# Mutating a minibinder against inorganic diphosphatase

A glutamate reaches out from a strand of inorganic diphosphatase, the enzyme that hydrolyses pyrophosphate, and meets arginines on a 64-residue minibinder. All structures and binding effects described here are computed, and none has been measured.

Target sequence: MVAGCKTDYQHLPTFSEQKQLQVVILTPAGSNHPQAYDAQKKTFVNMQDAGLPASIKFLPAPANLGFIPSTALKNAETAESYPLQALVLAESVATGTVVEVIPIGTLTLQIADETNYVIVTIPAKPSEQVVAAATLAELKTKYPAAKEIIQQWFLHHNPNQKARLGGWHDEKYTEDLIRRWLE

Starting binder: SLEYYLKKVNTMTYEELKEKGYSEEAKKAYRRKVRFGTPGMYAIFEKYKKLVKELAEILAKESQ

This is the structural model for those sequences.
Amino acid sequence: MVAGCKTDYQHLPTFSEQKQLQVVILTPAGSNHPQAYDAQKKTFVNMQDAGLPASIKFLPAPANLGFIPSTALKNAETAESYPLQALVLAESVATGTVVEVIPIGTLTLQIADETNYVIVTIPAKPSEQVVAAATLAELKTKYPAAKEIIQQWFLHHNPNQKARLGGWHDEKYTEDLIRRWLE
Amino acid sequence: SLEYYLKKVNTMTYEELKEKGYSEEAKKAYRRKVRFGTPGMYAIFEKYKKLVKELAEILAKESQ
Repeated sequence: MVAGCKTDYQHLPTFSEQKQLQVVILTPAGSNHPQAYDAQKKTFVNMQDAGLPASIKFLPAPANLGFIPSTALKNAETAESYPLQALVLAESVATGTVVEVIPIGTLTLQIADETNYVIVTIPAKPSEQVVAAATLAELKTKYPAAKEIIQQWFLHHNPNQKARLGGWHDEKYTEDLIRRWLE
Repeated sequence: SLEYYLKKVNTMTYEELKEKGYSEEAKKAYRRKVRFGTPGMYAIFEKYKKLVKELAEILAKESQ
């Protein structure tokens, strides 16, 4: 049986056995080198630009970037889908690590006339939390500068891809978004 | 030329496509590439390379 040869990170459970949301880490906090997941080979790969490793020509990732397994955001314009992306507010976590998280809100961006979603999370383990805000309201009141840093990074990290702010949405919106796009 | 657009597509902006009057087909191809190439999002590397080439081909054809 071939099923046990390599982990299929795309189809890991969306929720752990403890019923906590999971995120597969792609790009660690502090990295300038975005990573992707090759679902066919079941490997993590550096993103490429004209045959060379891509790099972020701005500030490094301010926190860990990843995707929520077993989700598939679909666009009515095409049959293609991709998993929901997430940001994990923590110290650097290695590519391919699976982190249990608490979703606290959703940042939306307009890129190429489409809405893009970033699900903002904190680690479920209190000892790993660097931002003690479990709701959007707490993020806004206790850590307004962190919220602004996250927003400005996503708006500006790619100078060749103009992004406009859509908005910030609370944890209920975020829960509904995740549930809508479960595979 | 195709070679020109293969080098250009990752620096060409969506706004530039709109201002130069490229087709809805070109804009759609651009959005497909973006979906698989945005940092922090899930991307299949070989799929991304294919979408870059497809966009470059469309842009080259429409610029003639």

That glutamate is target E114. It and target E77 form salt bridges with R31 and R35 on the binder's third helix, while binder R32 pairs with target E80. The binder loop after this helix runs past target Y37 and Y82.

Mutations are always in the binder. Each mutant is built on and compared with the reference, the best design so far, which is initially the starting binder.

## Y42->R + Y48->F

Y42->R + Y48->F is predicted to impair binding severely. In the reference, loop residue Y42 grazes target L26 and Y37, and Y48 on helix 4 rests against target M47. The mutant has no reliable pose. A charge may be unwelcome near those largely nonpolar residues, but the two mutations cannot be separated.

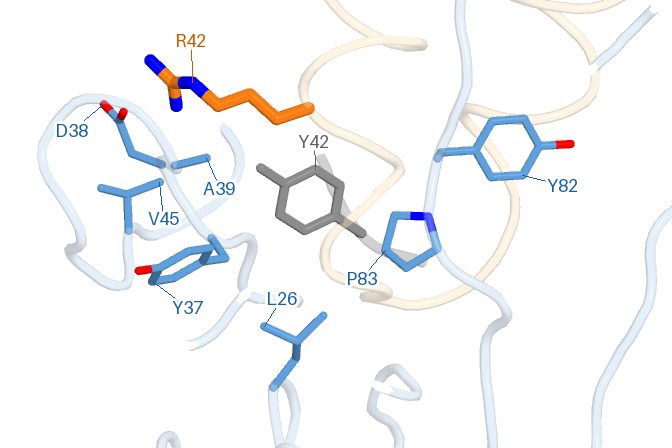
Y42->R is shown with the old side chain gray, the new one orange, and target residues, including L26 and Y37, blue. In every panel, a dashed line is a polar contact in that particular model; the text follows the consensus of the predictions, so the two can differ.

## E15->R + T38->E

E15->R + T38->E comes out far behind in the prediction. Binder E15, on helix 2, lies against target K162, and loop residue T38 brushes target Q161. Arginine might repel that lysine, though the mutant cannot be placed well enough to tell.

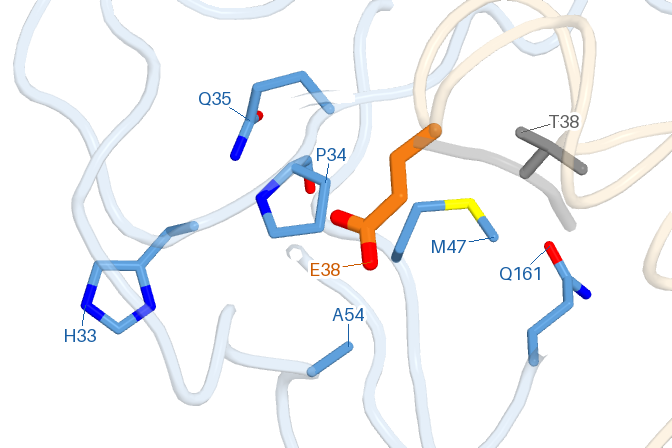
T38->E is shown with target Q35, M47 and Q161.

## E15->V + Y42->I

The prediction puts E15->V + Y42->I behind the reference. Valine removes the negative charge beside target K162, and isoleucine removes the ring near target L26 and Y37. Either loss could matter, and the new contacts are uncertain.

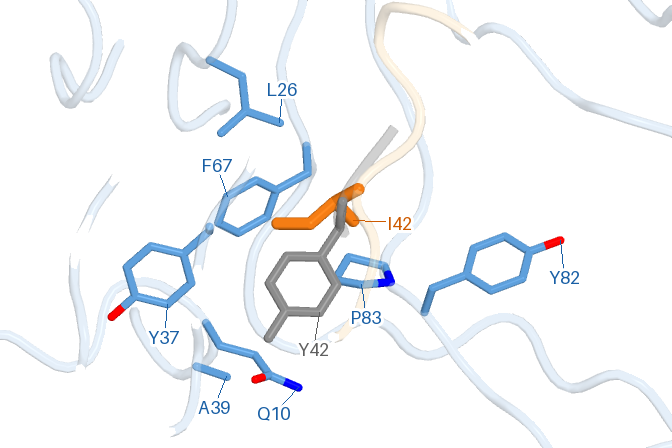
Y42->I is shown with target L26, Y37 and F67.

## R32->I + G40->N

R32->I + G40->N is predicted to impair binding greatly. Binder R32 leans on target T78 and makes a salt bridge to E80, which isoleucine cannot do. Binder G40 skims target L65, G66 and Q85, where a side chain might crowd the loop. Without a dependable pose, both explanations are tentative.

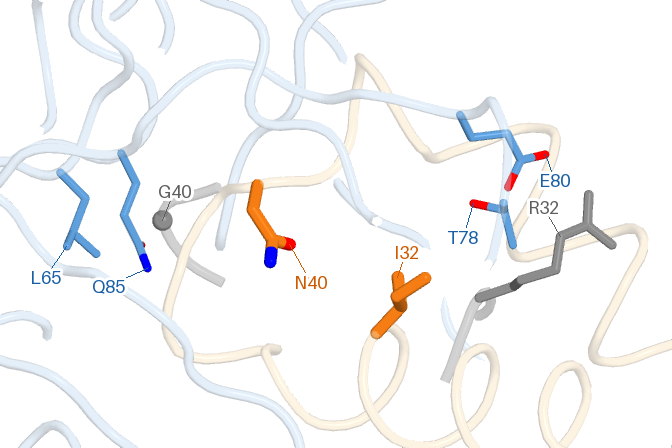
G40->N and R32->I are shown with target L65, T78, E80 and Q85.

## N10->T + R31->K

With N10->T + R31->K, predicted binding is essentially unchanged, and the reference stays. On helix 1, position 10 trades contact with target D49 for a faint touch on N160. Binder K31 still meets target A112 and E114 but lacks arginine's salt bridges. Binder Y14 also loses its hydrogen bond to target D113, and binder K28 leaves target E77. The contacts do not explain why these losses cost so little.

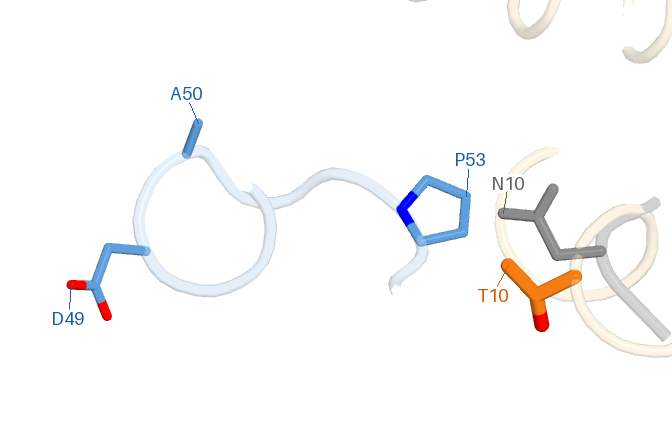
N10->T is shown with target D49, A50 and P53.

## K18->R + G40->Q + M41->L

K18->R + G40->Q + M41->L falls far behind in the prediction, with no trustworthy pose. In the reference, K18 on helix 2 just reaches target D113, and loop residue M41 sits against target Y82 and Q85. G40 is again replaced, hinting that the loop needs glycine's small size or flexibility, although other mutations accompany it each time.

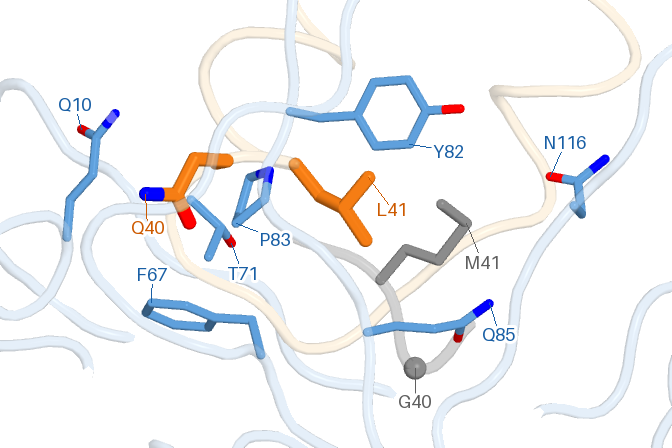
G40->Q and M41->L are shown with target Y82, P83 and Q85.

## R31->Y + R35->L

R31->Y + R35->L is predicted to impair binding sharply. Both arginines pair with target E77 and E114, and binder R35 also hydrogen-bonds to target N75 and lies against Y82. The mutant's placement is unresolved, but neutral side chains would plausibly leave this acidic patch without partners.

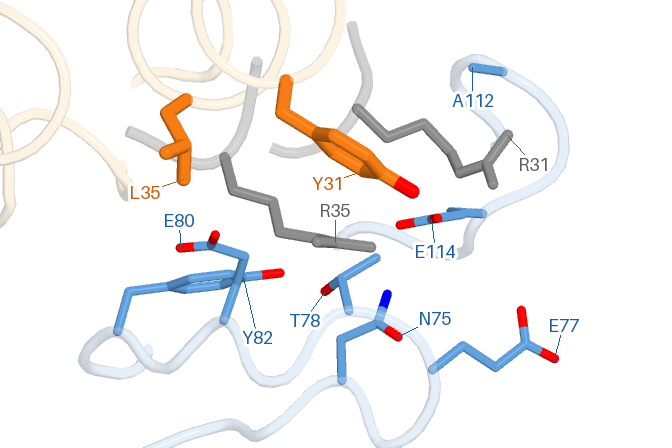
R31->Y and R35->L are shown with target N75, E77 and E114.

## K47->H + Y48->V

K47->H + Y48->V comes out about level in the prediction and is not kept. On helix 4, K47 has no steady partner, whereas H47 hydrogen-bonds to target E80. Position 48 moves from target M47 to A50 and L52, and binder Y14 loses its hydrogen bond to target D113. Gains and losses may cancel.

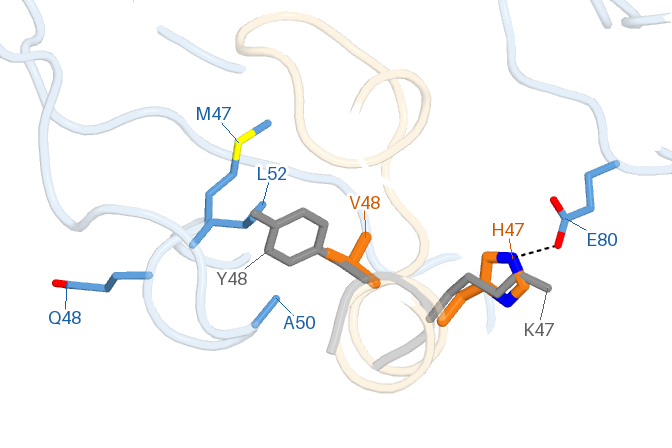
K47->H and Y48->V are shown with target M47, A50, L52 and E80.

## R35->Y + F45->W + K47->M

R35->Y + F45->W + K47->M is predicted to impair binding, and no convincing pose emerges. Tyrosine cannot reproduce the salt bridges from binder R35 to target E77 and E114. Tryptophan may also be too bulky where F45, on helix 4, meets target V45.

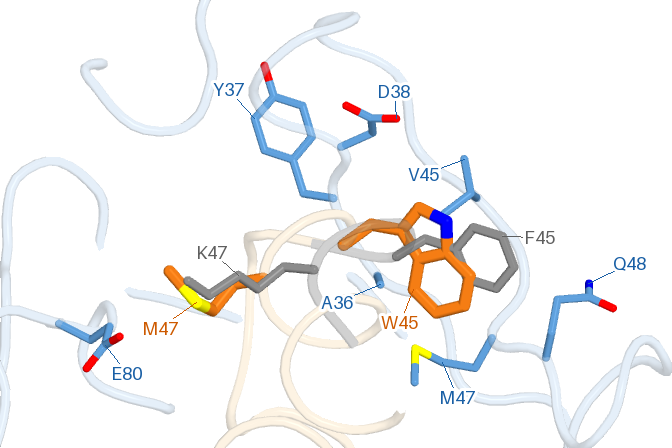
F45->W and K47->M are shown with target V45, M47 and E80.

## T38->N + K47->H

T38->N + K47->H comes out ahead in the prediction and becomes the reference. Binder N38 keeps a light touch on target Q161 and also brushes Q85, I111 and N116. Binder H47 again hydrogen-bonds to target E80 and now rests against it. Since histidine brought no net gain alongside Y48->V, either asparagine helps here or valine masked a benefit there.

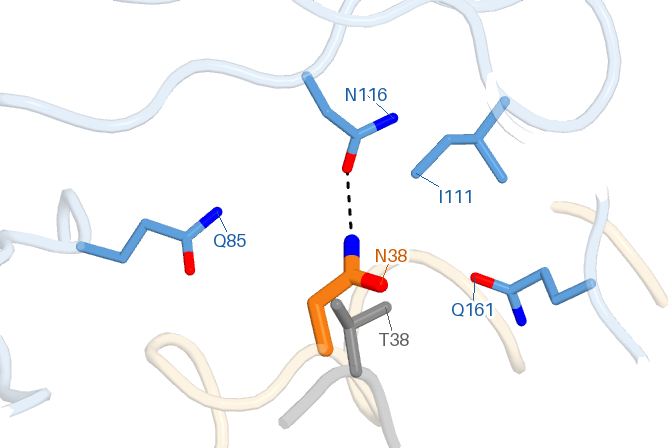
T38->N is shown with target Q85, I111, N116 and Q161.

## Y14->W + K18->Y + H47->A

Against the new reference, Y14->W + K18->Y + H47->A is predicted to impair binding heavily. The mutations remove the salt bridge from binder K18 to target D113 and the hydrogen bond from binder H47 to target E80, and enlarge the ring beside target A112 and D113. Lost polar pairing is a plausible cause, but the mutant's pose is too uncertain to confirm it.

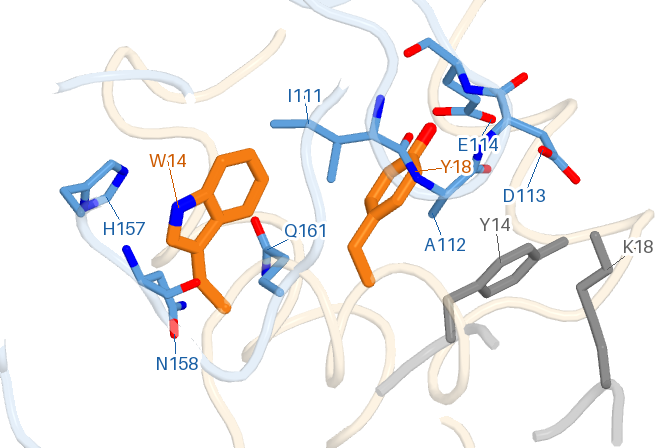
Y14->W and K18->Y are shown with target A112, D113 and E114.

## T13->P + R31->K

T13->P + R31->K comes out behind in the prediction. Proline loosens the contact between loop position 13 and target N160. Binder K31 touches target E114 but again forms no salt bridge, binder R35 loses its bridge to target E77, and binder Y14 and K28 lose packing as well. Because R31->K was tolerated earlier, the cost may come from proline or from the changed background.

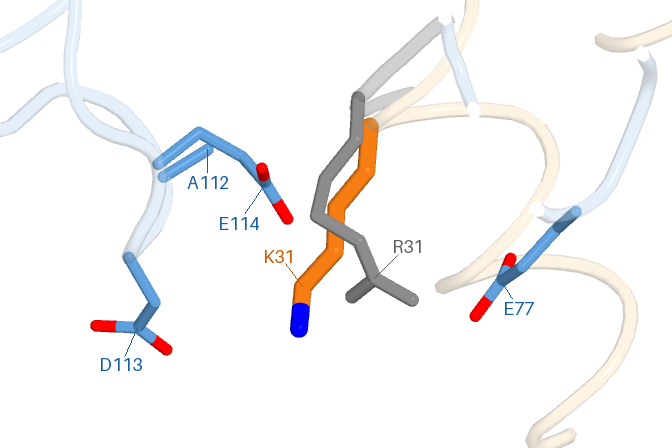
R31->K is shown with target E77, A112 and E114.

## R32->H + A43->L

R32->H + A43->L is predicted to impair binding. Binder H32 stays against target T78 but gives up the salt bridge to E80. In the loop, L43 keeps alanine's contacts with target F67 and P83, adds Q10 and Y37, and makes a backbone hydrogen bond with target A39. Binder N10 gains a backbone hydrogen bond to target N160. The lost charge pair may outweigh these additions.

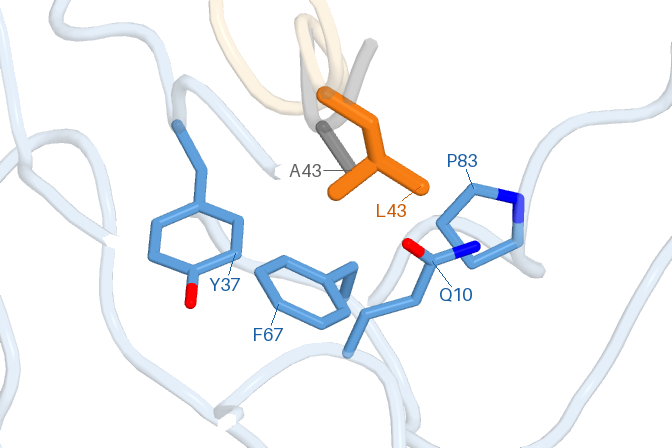
A43->L is shown with target Q10, Y37, F67 and P83.

## M41->F + A43->P + I44->S

M41->F + A43->P + I44->S is predicted to improve binding greatly, and all three loop mutations are carried forward. The pose shifts. Where M41 met target Y82 and Q85, F41 nestles among target Q10, Y37, A39, F67 and P83. Position 43 leaves those last two for a backbone hydrogen bond with target Q40. Binder S44 also settles against Q40, whereas I44 only grazed target Y37, S81 and Y82.

An aromatic ring plausibly suits this largely nonpolar patch, and proline may stiffen the loop, but no single mutation can take the credit. The gain comes despite losses that include the salt bridge from binder R31 to target E114.

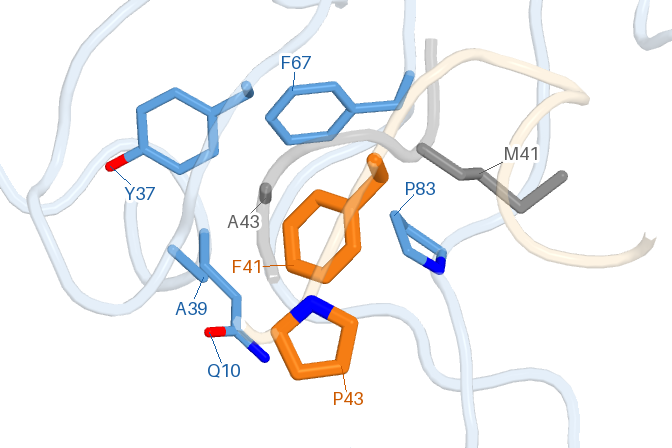
M41->F and A43->P are shown with target Q10, Y37, A39, F67 and P83.

## T11->E + Y48->H

The prediction puts T11->E + Y48->H ahead, making it the reference. Position 11, on helix 1, only skims target N160 before and after. Position 48 exchanges packing against target L52 and P53 for a slight touch on Q48. The benefit may be indirect, since binder N10 gains hydrogen bonds to target D49 and N160, although binder R32, F41 and Y42 each lose some packing.

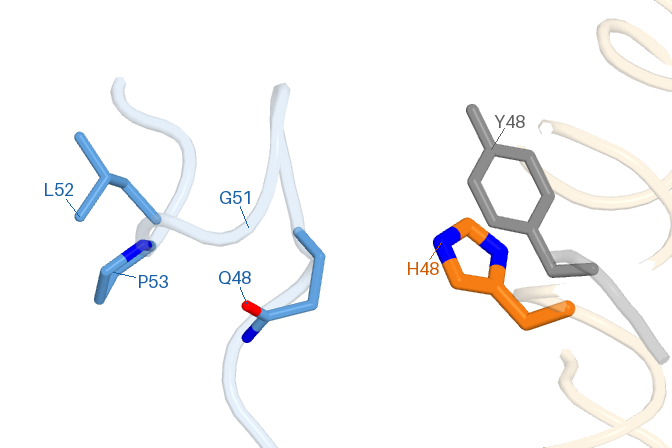
Y48->H is shown with target Q48, L52 and P53.

## What the target wants

The best design carries T11->E + T38->N + M41->F + A43->P + I44->S + K47->H + Y48->H. It comes out far ahead of the start in the prediction, with a confidently modelled interface.

Final binder: SLEYYLKKVNEMTYEELKEKGYSEEAKKAYRRKVRFGNPGFYPSFEHHKKLVKELAEILAKESQ

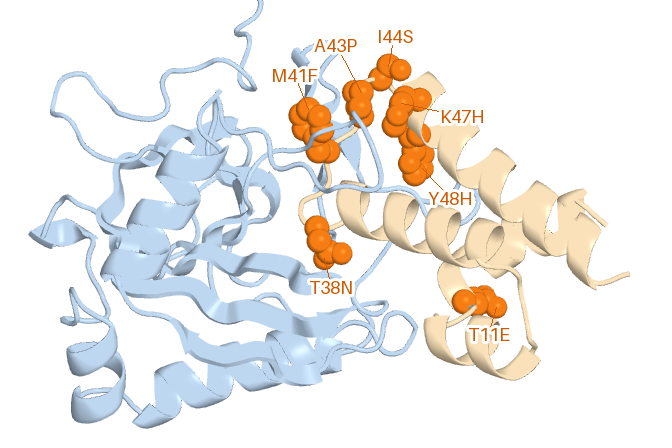
The final complex is shown with the target pale blue, the binder pale orange and the mutated side chains as orange spheres.

The predictions favor positive charge facing the target's acidic residues: binder R31, R32 and R35 against target E77, E80 and E114, and binder K18 against target D113. Hydrogen bonds from binder H47 to target E80 and from binder N10 to target D49 supplement these pairs.

They also favor a binder loop with N38, aromatic F41 and Y42, then P43 and S44. Binder F41 occupies the patch around target Y37 and P83, while the backbones of binder G40, Y42 and P43 pair with the target stretch from Y37 to Q40. Binder position 48 appears comparatively permissive.

The predictions argue against replacing binder R32 or R35 with neutral residues, giving G40 a side chain, or removing the ring of Y42. Each warning is an inference, because these mutations always came with others.